Fitting a minibinder to 6-carboxy-5,6,7,8-tetrahydropterin synthase

How can two helices grip a surface where histidines, charged side chains and exposed backbone lie among small hydrophobic patches? Covering the nonpolar parts releases water, but any polar group buried along the way needs a new partner. That is the problem posed by this site on 6-carboxy-5,6,7,8-tetrahydropterin synthase from Alphaproteobacteria, the target of a 64-residue minibinder.

Target sequence: MTDVFEITKQFTFEAAHYFPNMPEGHIYRKIHGHSFVVEVTFYGKKTKDNQWVADFDELSNSLKEIKKKLDHKCINDIKEIGLPSLENIALWIAKQIKKNYTNVRSIKLSRPSCGESCVYNIS

Starting binder: GIDYDAMTDDDLAAEILELLRQMREVDAALERASGRERARLEARLERLSRRFRALFRAQDAVRR

Folding the sequences together gives this model.
């Protein structure tokens, strides 16, 4: 039996979004902002050379590139996301990470000030 | 500074858009900056970010 581990790296970003499909007067129709916390969980066996699942410094650098695309932005400007729900943002983040990593287990996207979160479990 | 608790929803939305514009300008300048200029831009970005966070505290108060 070979041990398998989960490791998690976190980053934050601050951005705005709105839902233009809502009726006139709906609170989500106007642009509004949040702080977001993203927790990316990877999995795997320890490598023989380094005894880790992955190099956290490499993970940090890769996640910084994703953060740059989200931070200080209106999320609606990223057309691939579509309507900027927690679910669609989490799907998009997973797609970006998967360009370079095959061992992503989950994305948790949270708005802590609102007590809201979404976990995308990747199969 | 600005009393975000007294602002209407339209005022808050306008301020968000202005802060995003300013932060994007700083982000673009940071791509080219080094030394003292970089440090100055980083400090400005932190100040803008603090104002942005204050805005969504004000938005949360309006919702209640």
């Amino acid at each position: 039996m070979t041990d398998v581990f989960e490791i998690t790296k976190q980053f934050t970003f601050e951005a705005a979004h709105y839902f233009p499909n809502m009726p006139e007067g709906h609170i989500y129709r106007k642009i509004h902002g949040h702080s977001f916390v993203v927790e990316v969980t990877f999995y795997g066996k320890k490598t023989k050379d380094n005894q880790w699942v992955a190099d956290f410094d490499e993970l940090s650098n890769s996640l910084k590139e994703i953060k740059k695309k989200l931070d200080h932005k209106c999320i609606n400007d990223i057309k691939e996301i579509g309507l900027p729900s927690l679910e669609n943002i989490a799907l998009w983040i997973a797609k970006q990470i998967k360009k370079n990593y095959t061992n992503v287990r989950s994305i948790k996207l949270s708005r802590p000030s609102c007590g809201e979160s979404c976990v995308y479990n990747i199969s | 500074g600005i009393d975000y608790d007294a602002m209407t929803d339209d005022d808050l939305a306008a301020e968000i858009l202005e802060l995003l514009r300013q932060m994007r300008e700083v982000d673009a300048a940071l791509e080219r900056a080094s030394g003292r200029e970089r440090a100055r831009l980083e400090a400005r970005l932190e100040r803008l970010s603090r104002r942005f966070r204050a805005l969504f505290r004000a938005q949360d108060a309006v919702r209640r």

All structures here are computer models, and every effect on binding is estimated from them rather than measured. Each round makes one or two swaps in the template, meaning the best design so far. Swaps are always in the binder, and target residues are identified as such.

1. What does Ala13His/Phe52Leu do to the starting design? Prediction: A weaker binder is expected, so the template stays. His13 rests more fully against target Ile31 than alanine does. Leu52, however, only grazes target Glu14, whereas phenylalanine covers both it and target Ala15. Binder Arg53 also loses its salt bridge to that glutamate. The missing ring may be the cost, but the two swaps are not separated.

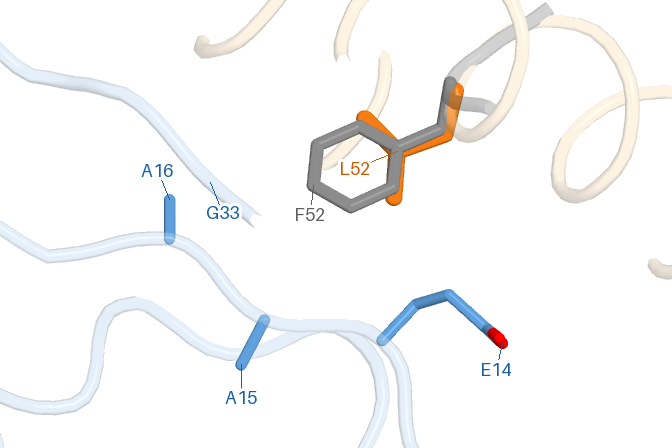
Phe52Leu near target Glu14 and Ala15, with the old side chain gray, the new one orange and target residues blue. These views use one predicted model apiece and draw its polar contacts as dashes; the text counts only contacts that most of the models share.

2. How does Ala13Ser fare? Prediction: It should bind about as well as the template and is not kept. Alanine in the first helix hardly reaches target Ile31, while serine hydrogen-bonds to that residue's backbone. The bond may only repay the cost of taking the hydroxyl out of water.

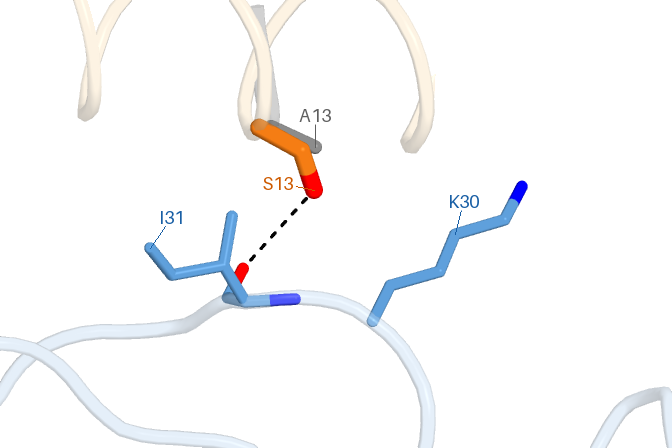
Ala13Ser beside target Lys30 and Ile31.

3. What follows from Arg53Leu in the second helix? Prediction: This variant is expected to be a weaker binder and is set aside. Leucine still lies against target Glu14 but cannot form arginine's salt bridge, and binder Leu20 loses touch with target His72. A purely nonpolar side chain is probably a poor neighbor for the carboxylate.

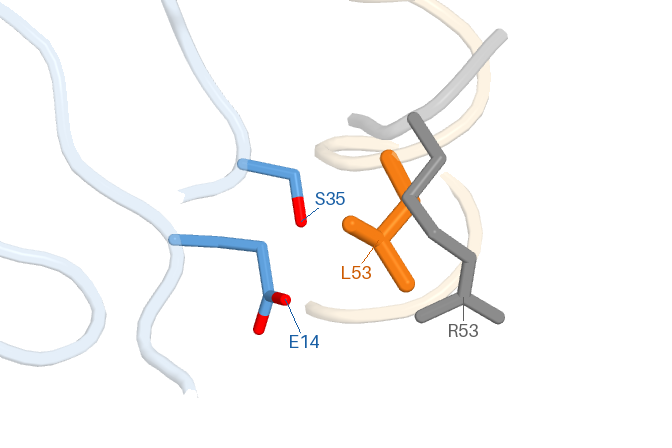
Arg53Leu with target Glu14 and Ser35.

4. Does Arg24His change anything? Prediction: Expected binding is about the same, and Arg24 stays. Arginine leans on target Lys73, whereas histidine finds no steady partner. The salt bridge between binder Arg53 and target Glu14 also disappears, suggesting that neither contact is decisive alone.

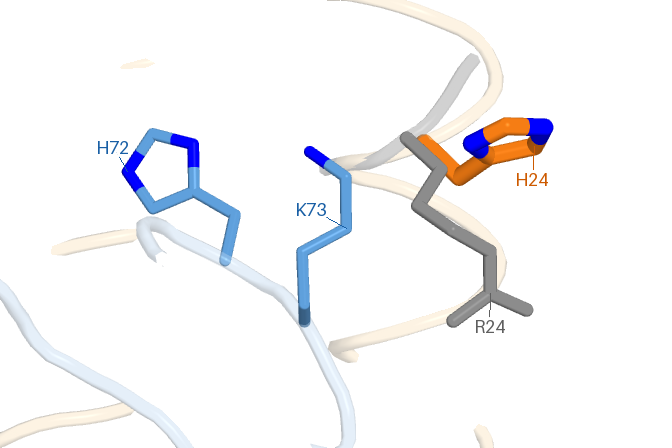
Arg24His near target His72 and Lys73.

5. What is the effect of Asp10Ala/Phe56Ile? Prediction: A comparable binder is expected, and the template is unchanged. Ala10 gives up a salt bridge to target Lys30. Ile56 keeps the ring's contacts with target Gly33 and His34 but misses Ser35. New hydrogen bonds, from binder Arg24 to the target His72 backbone and from binder Ser49 to target Glu14, may offset the losses.

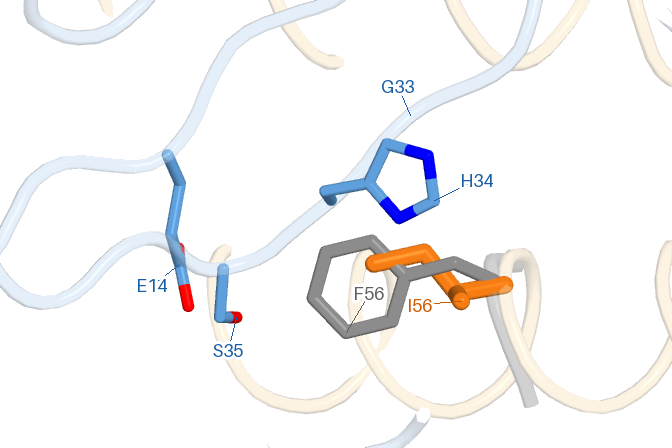
Phe56Ile with target Glu14, Gly33, His34 and Ser35.

6. Where does Ile16Glu/Leu45His lead? Prediction: The pair is expected to make a far weaker binder and is dropped. In the template, Ile16 nestles against target Ile31 and His32, and Leu45 meets target His72. The variant cannot be placed reliably, so its contacts are unknown. Burying a charge at position 16 is a plausible cause, though either swap could contribute.

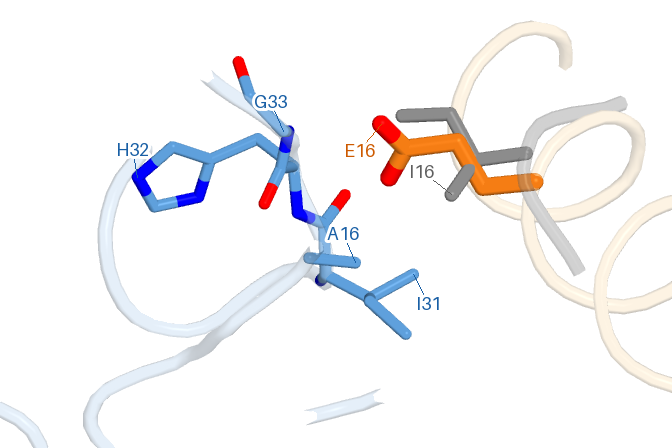
Ile16Glu among target Ala16, Ile31, His32 and Gly33.

7. What happens with Met23Asn? Prediction: A stronger binder is expected, and it becomes the template. Methionine simply touches target His72, while asparagine keeps that contact and adds a hydrogen bond. Nearby packing shifts, with binder Phe52 reaching this histidine as binder Leu20 leaves it. A short amide seems to suit the imidazole ring, whose nitrogens can donate or accept hydrogen bonds.

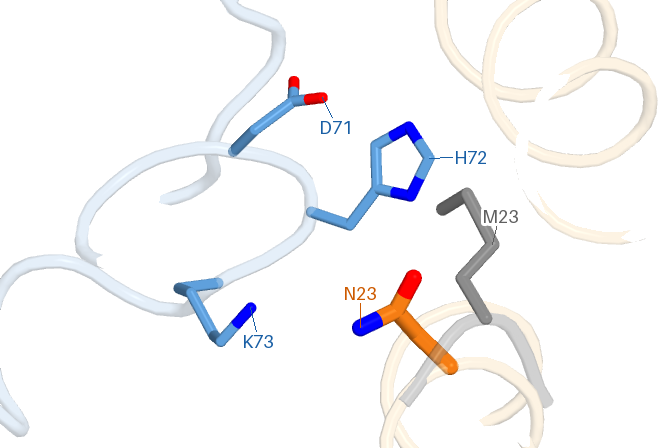
Met23Asn beside target Asp71, His72 and Lys73.

8. How does the template respond to Leu20Phe/Ser49Asn? Prediction: Expect a much weaker binder, so neither swap is carried forward. Beforehand, Leu20 contacts target Lys73 and Ser49 hydrogen-bonds to target His72. Afterward, the model finds no dependable binding arrangement. Two larger side chains might crowd this target loop, but there are no contacts to confirm it.

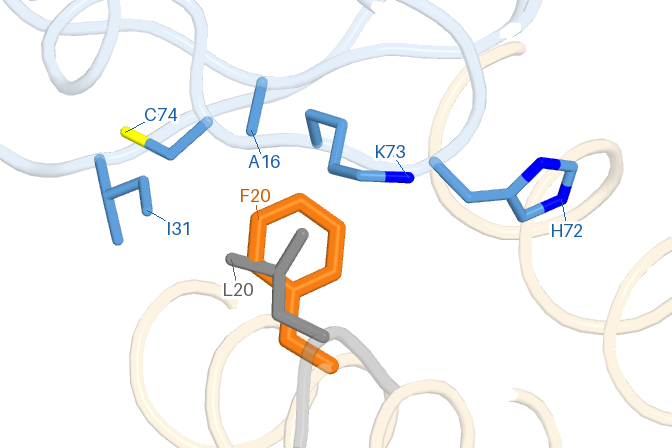
Leu20Phe with target Ile31, His72, Lys73 and Cys74.

9. What comes of Phe52Leu/Phe56Ser? Prediction: This is expected to be a far weaker binder, and both rings stay. Leu52 still reaches target Glu14 and His72. Ser56 hydrogen-bonds to the backbone of target Gly33 and His34 but loses the ring's contacts with target Glu14 and Ala15. Binder Ser49 also loses its bond to target His72. Several new polar contacts apparently fail to replace the surface buried by two aromatic rings.

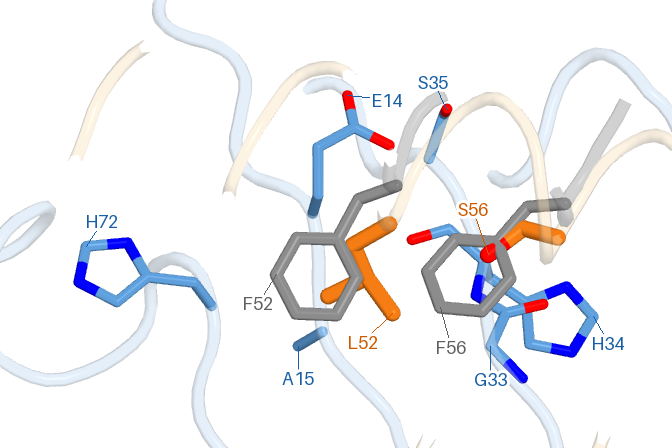
Phe52Leu/Phe56Ser near target Glu14, Ala15, Gly33, His34 and His72.

10. And Phe52Leu/Arg53Tyr? Prediction: A much weaker binder is expected, leaving the template as it is. Leu52 keeps contact with target His72 but not Glu14. Tyr53 lies against that glutamate without arginine's salt bridge. Losing both packing and charge complementarity around one target residue may explain the large drop.

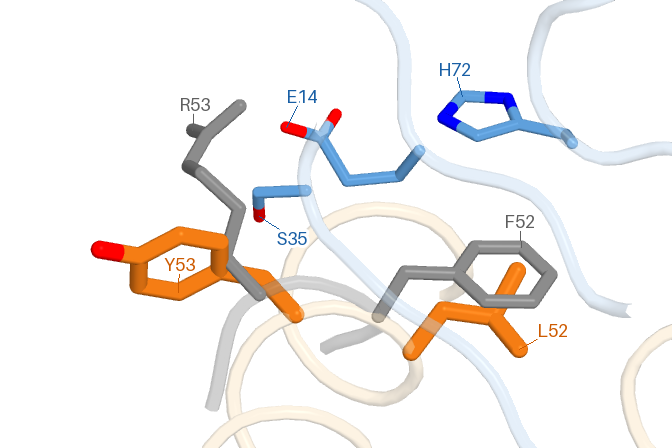
Phe52Leu/Arg53Tyr with target Glu14, Ser35 and His72.

11. How does Asp10Glu/Phe52Ala compare? Prediction: It should be a far weaker binder and is discarded. Glu10 preserves the salt bridge to target Lys30. Ala52 loses target Glu14 and scarcely reaches target His72, which also loses its hydrogen bond with binder Asn23. Removing the ring is the likelier cause, although that swap is not tested alone.

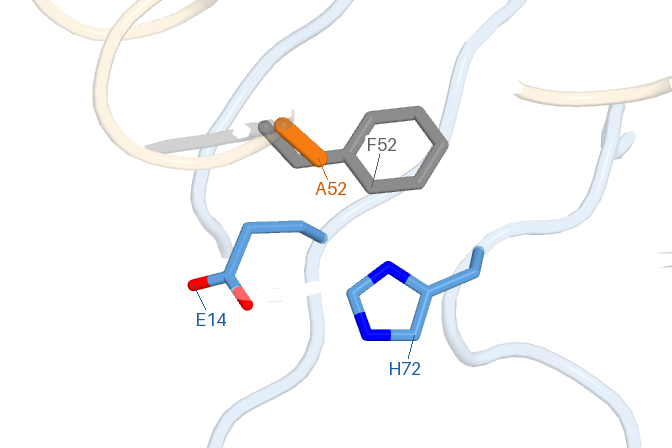
Phe52Ala near target Glu14 and His72.

12. What does Ala13Ser do with Asn23 in place? Prediction: No real change in binding is expected, and alanine remains. Serine again replaces a glancing contact with a hydrogen bond to the backbone of target Ile31, and the other contacts hold steady. An extra bond need not bring a net gain.

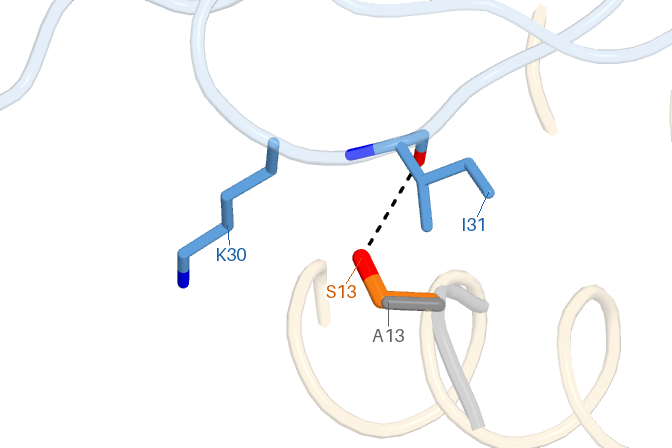
Ala13Ser next to target Lys30 and Ile31.

13. What about Leu45Tyr? Prediction: The variant is expected to be a stronger binder and takes over as the template. Leucine only brushes target His72. Tyrosine settles against it and hydrogen-bonds to target Asp71, while binder Asn23 gains a bond to the histidine's backbone. A ring tipped with a hydroxyl appears to offer the reach and mixed chemistry that suit this loop.

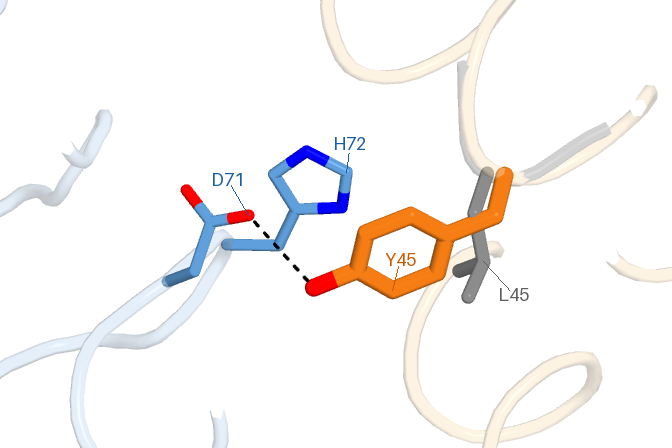
Leu45Tyr beside target Asp71 and His72.

14. What results from Ala13Ser/Asp60Glu? Prediction: Together they are expected to give a stronger binder, and both enter the template. Ser13 bonds to the backbone of target Ile31. Asp60 hydrogen-bonds only to target Ser113, whereas glutamate, one carbon longer, bonds to target His34 as well. Since serine alone makes little difference earlier, the added reach may matter more, but neither swap is isolated on this template.

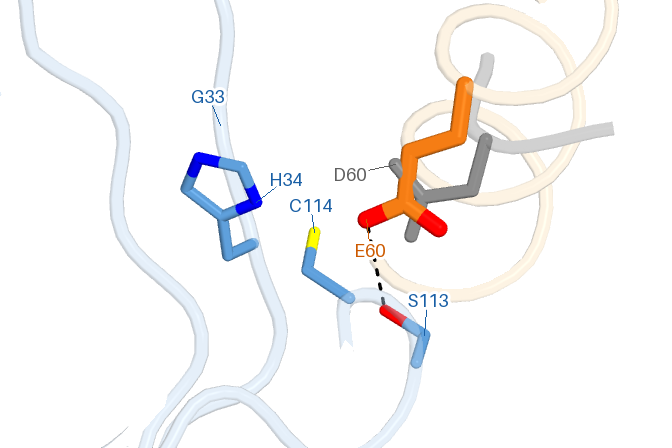
Asp60Glu with target Gly33, His34, Ser113 and Cys114.

15. How does Arg53Lys perform? Prediction: It should be a binder of similar strength, and arginine is retained. Lysine stays against target Glu14, though without the salt bridge. Set beside the leucine of round 3, this suggests that a positive charge near the glutamate matters more than one exact pairing.

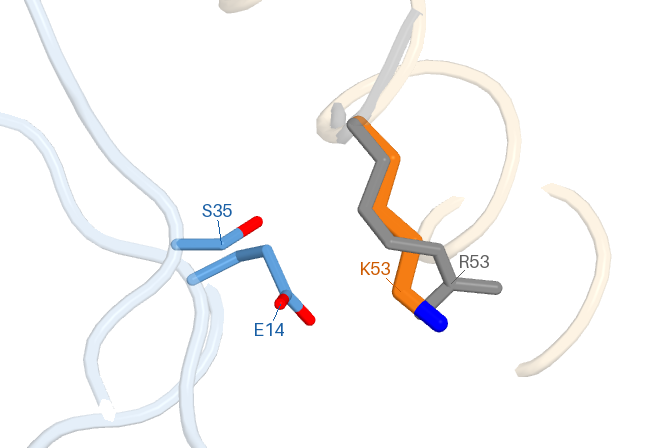
Arg53Lys near target Glu14 and Ser35.

16. What does Ser13Tyr/Leu20Phe bring? Prediction: The expected result is a weaker binder, which is not kept. Tyr13 touches target Ile31 but forfeits serine's backbone bond. Phe20 adds target Ala16, Ile31 and His72 to leucine's contacts with Lys73 and Cys74, while binder Leu17 loses target Ile31. The added bulk may disturb the fit even as it touches more residues.

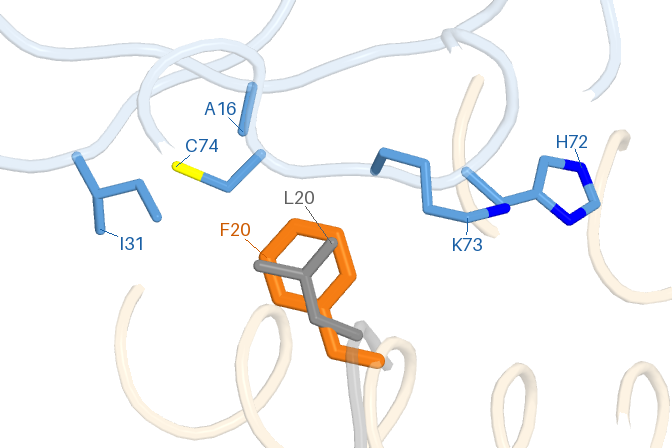
Leu20Phe among target Ala16, Ile31, His72, Lys73 and Cys74.

17. What is the outcome of Asn23Phe? Prediction: A weaker binder is expected, so Asn23 stays. Phenylalanine contacts target His72 but cannot make asparagine's hydrogen bonds to its side chain and backbone. Binder Tyr45 switches its bond from target Asp71 to that histidine. As with methionine, nonpolar contact alone seems to serve this position less well.

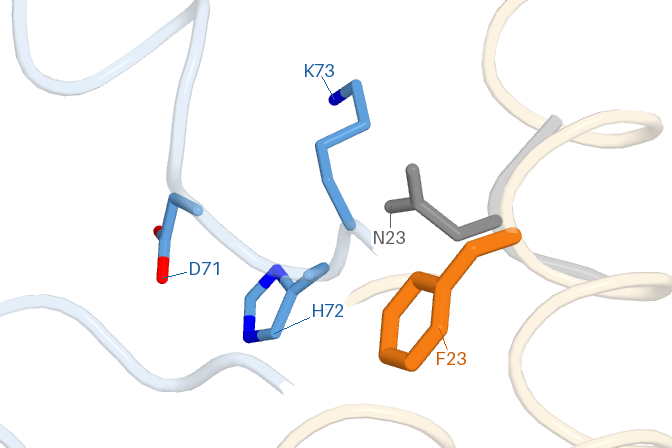
Asn23Phe with target Asp71, His72 and Lys73.

18. How does Gln59Phe/Arg63Asn turn out? Prediction: It is expected to be a weaker binder, and the template stands. Phe59 contacts target His32 just as glutamine does. Arg63 lies along target Ile27 and His32 and bonds to the isoleucine's backbone, whereas the shorter asparagine only skims the isoleucine. Lost reach is a reasonable explanation, though the swap at 59 may share the blame.

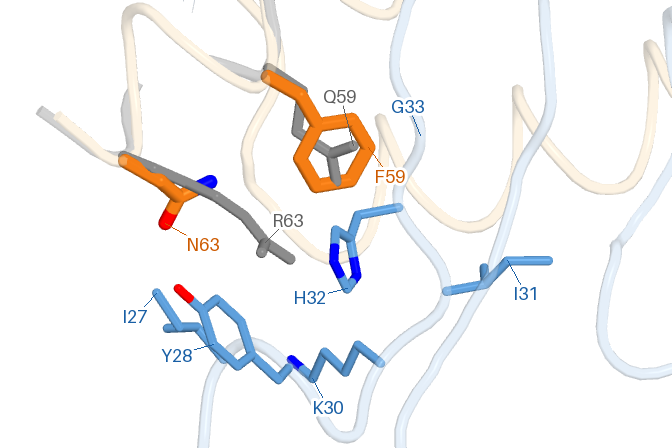
Gln59Phe/Arg63Asn near target Ile27, Tyr28, His32 and Gly33.

The best design of the series is the template from round 14, which carries Ala13Ser/Met23Asn/Leu45Tyr/Asp60Glu. It is expected to be a far stronger binder than the start, and its interface is modelled with confidence.

Final binder: GIDYDAMTDDDLSAEILELLRQNREVDAALERASGRERARLEARYERLSRRFRALFRAQEAVRR

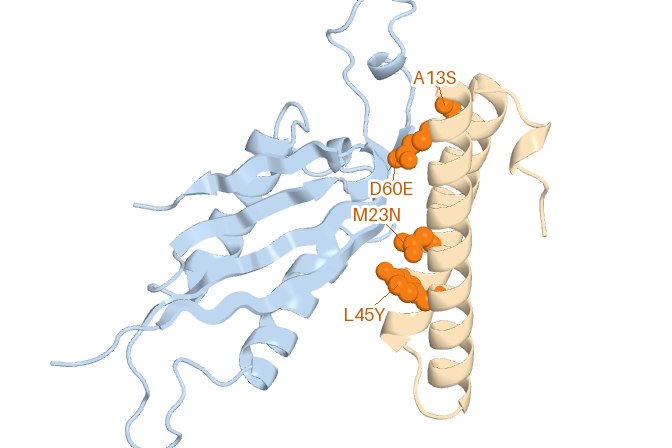
The whole final complex, with the target pale blue, the binder pale orange and side chains that differ from the start as orange spheres.

What does this target want from a binder? Around target His72, the predictions favor side chains that both fit closely and hydrogen-bond. Single swaps support a small amide at binder position 23 and a tyrosine at 45 that reaches target Asp71, and binder Ser49 supplies a further bond to the histidine. Near target Glu14 they favor phenylalanine at 52, though it is only ever replaced in paired swaps, and a positive residue at 53, either arginine or lysine. Position 56 appears to suit a sizeable hydrophobic group.

Elsewhere, the favored binder keeps aliphatic Ile16 and Leu20 against the target loops and a long Arg63 reaching target Ile27. It combines Ser13, bonded to the target backbone, with Glu60, which spans target His34 and Ser113. Binder positions 10 and 24 look more tolerant. The predictions argue against nonpolar residues at 23 or 53 and, on the evidence of paired swaps, against shrinking 52 or 63, charging 16 or enlarging 20.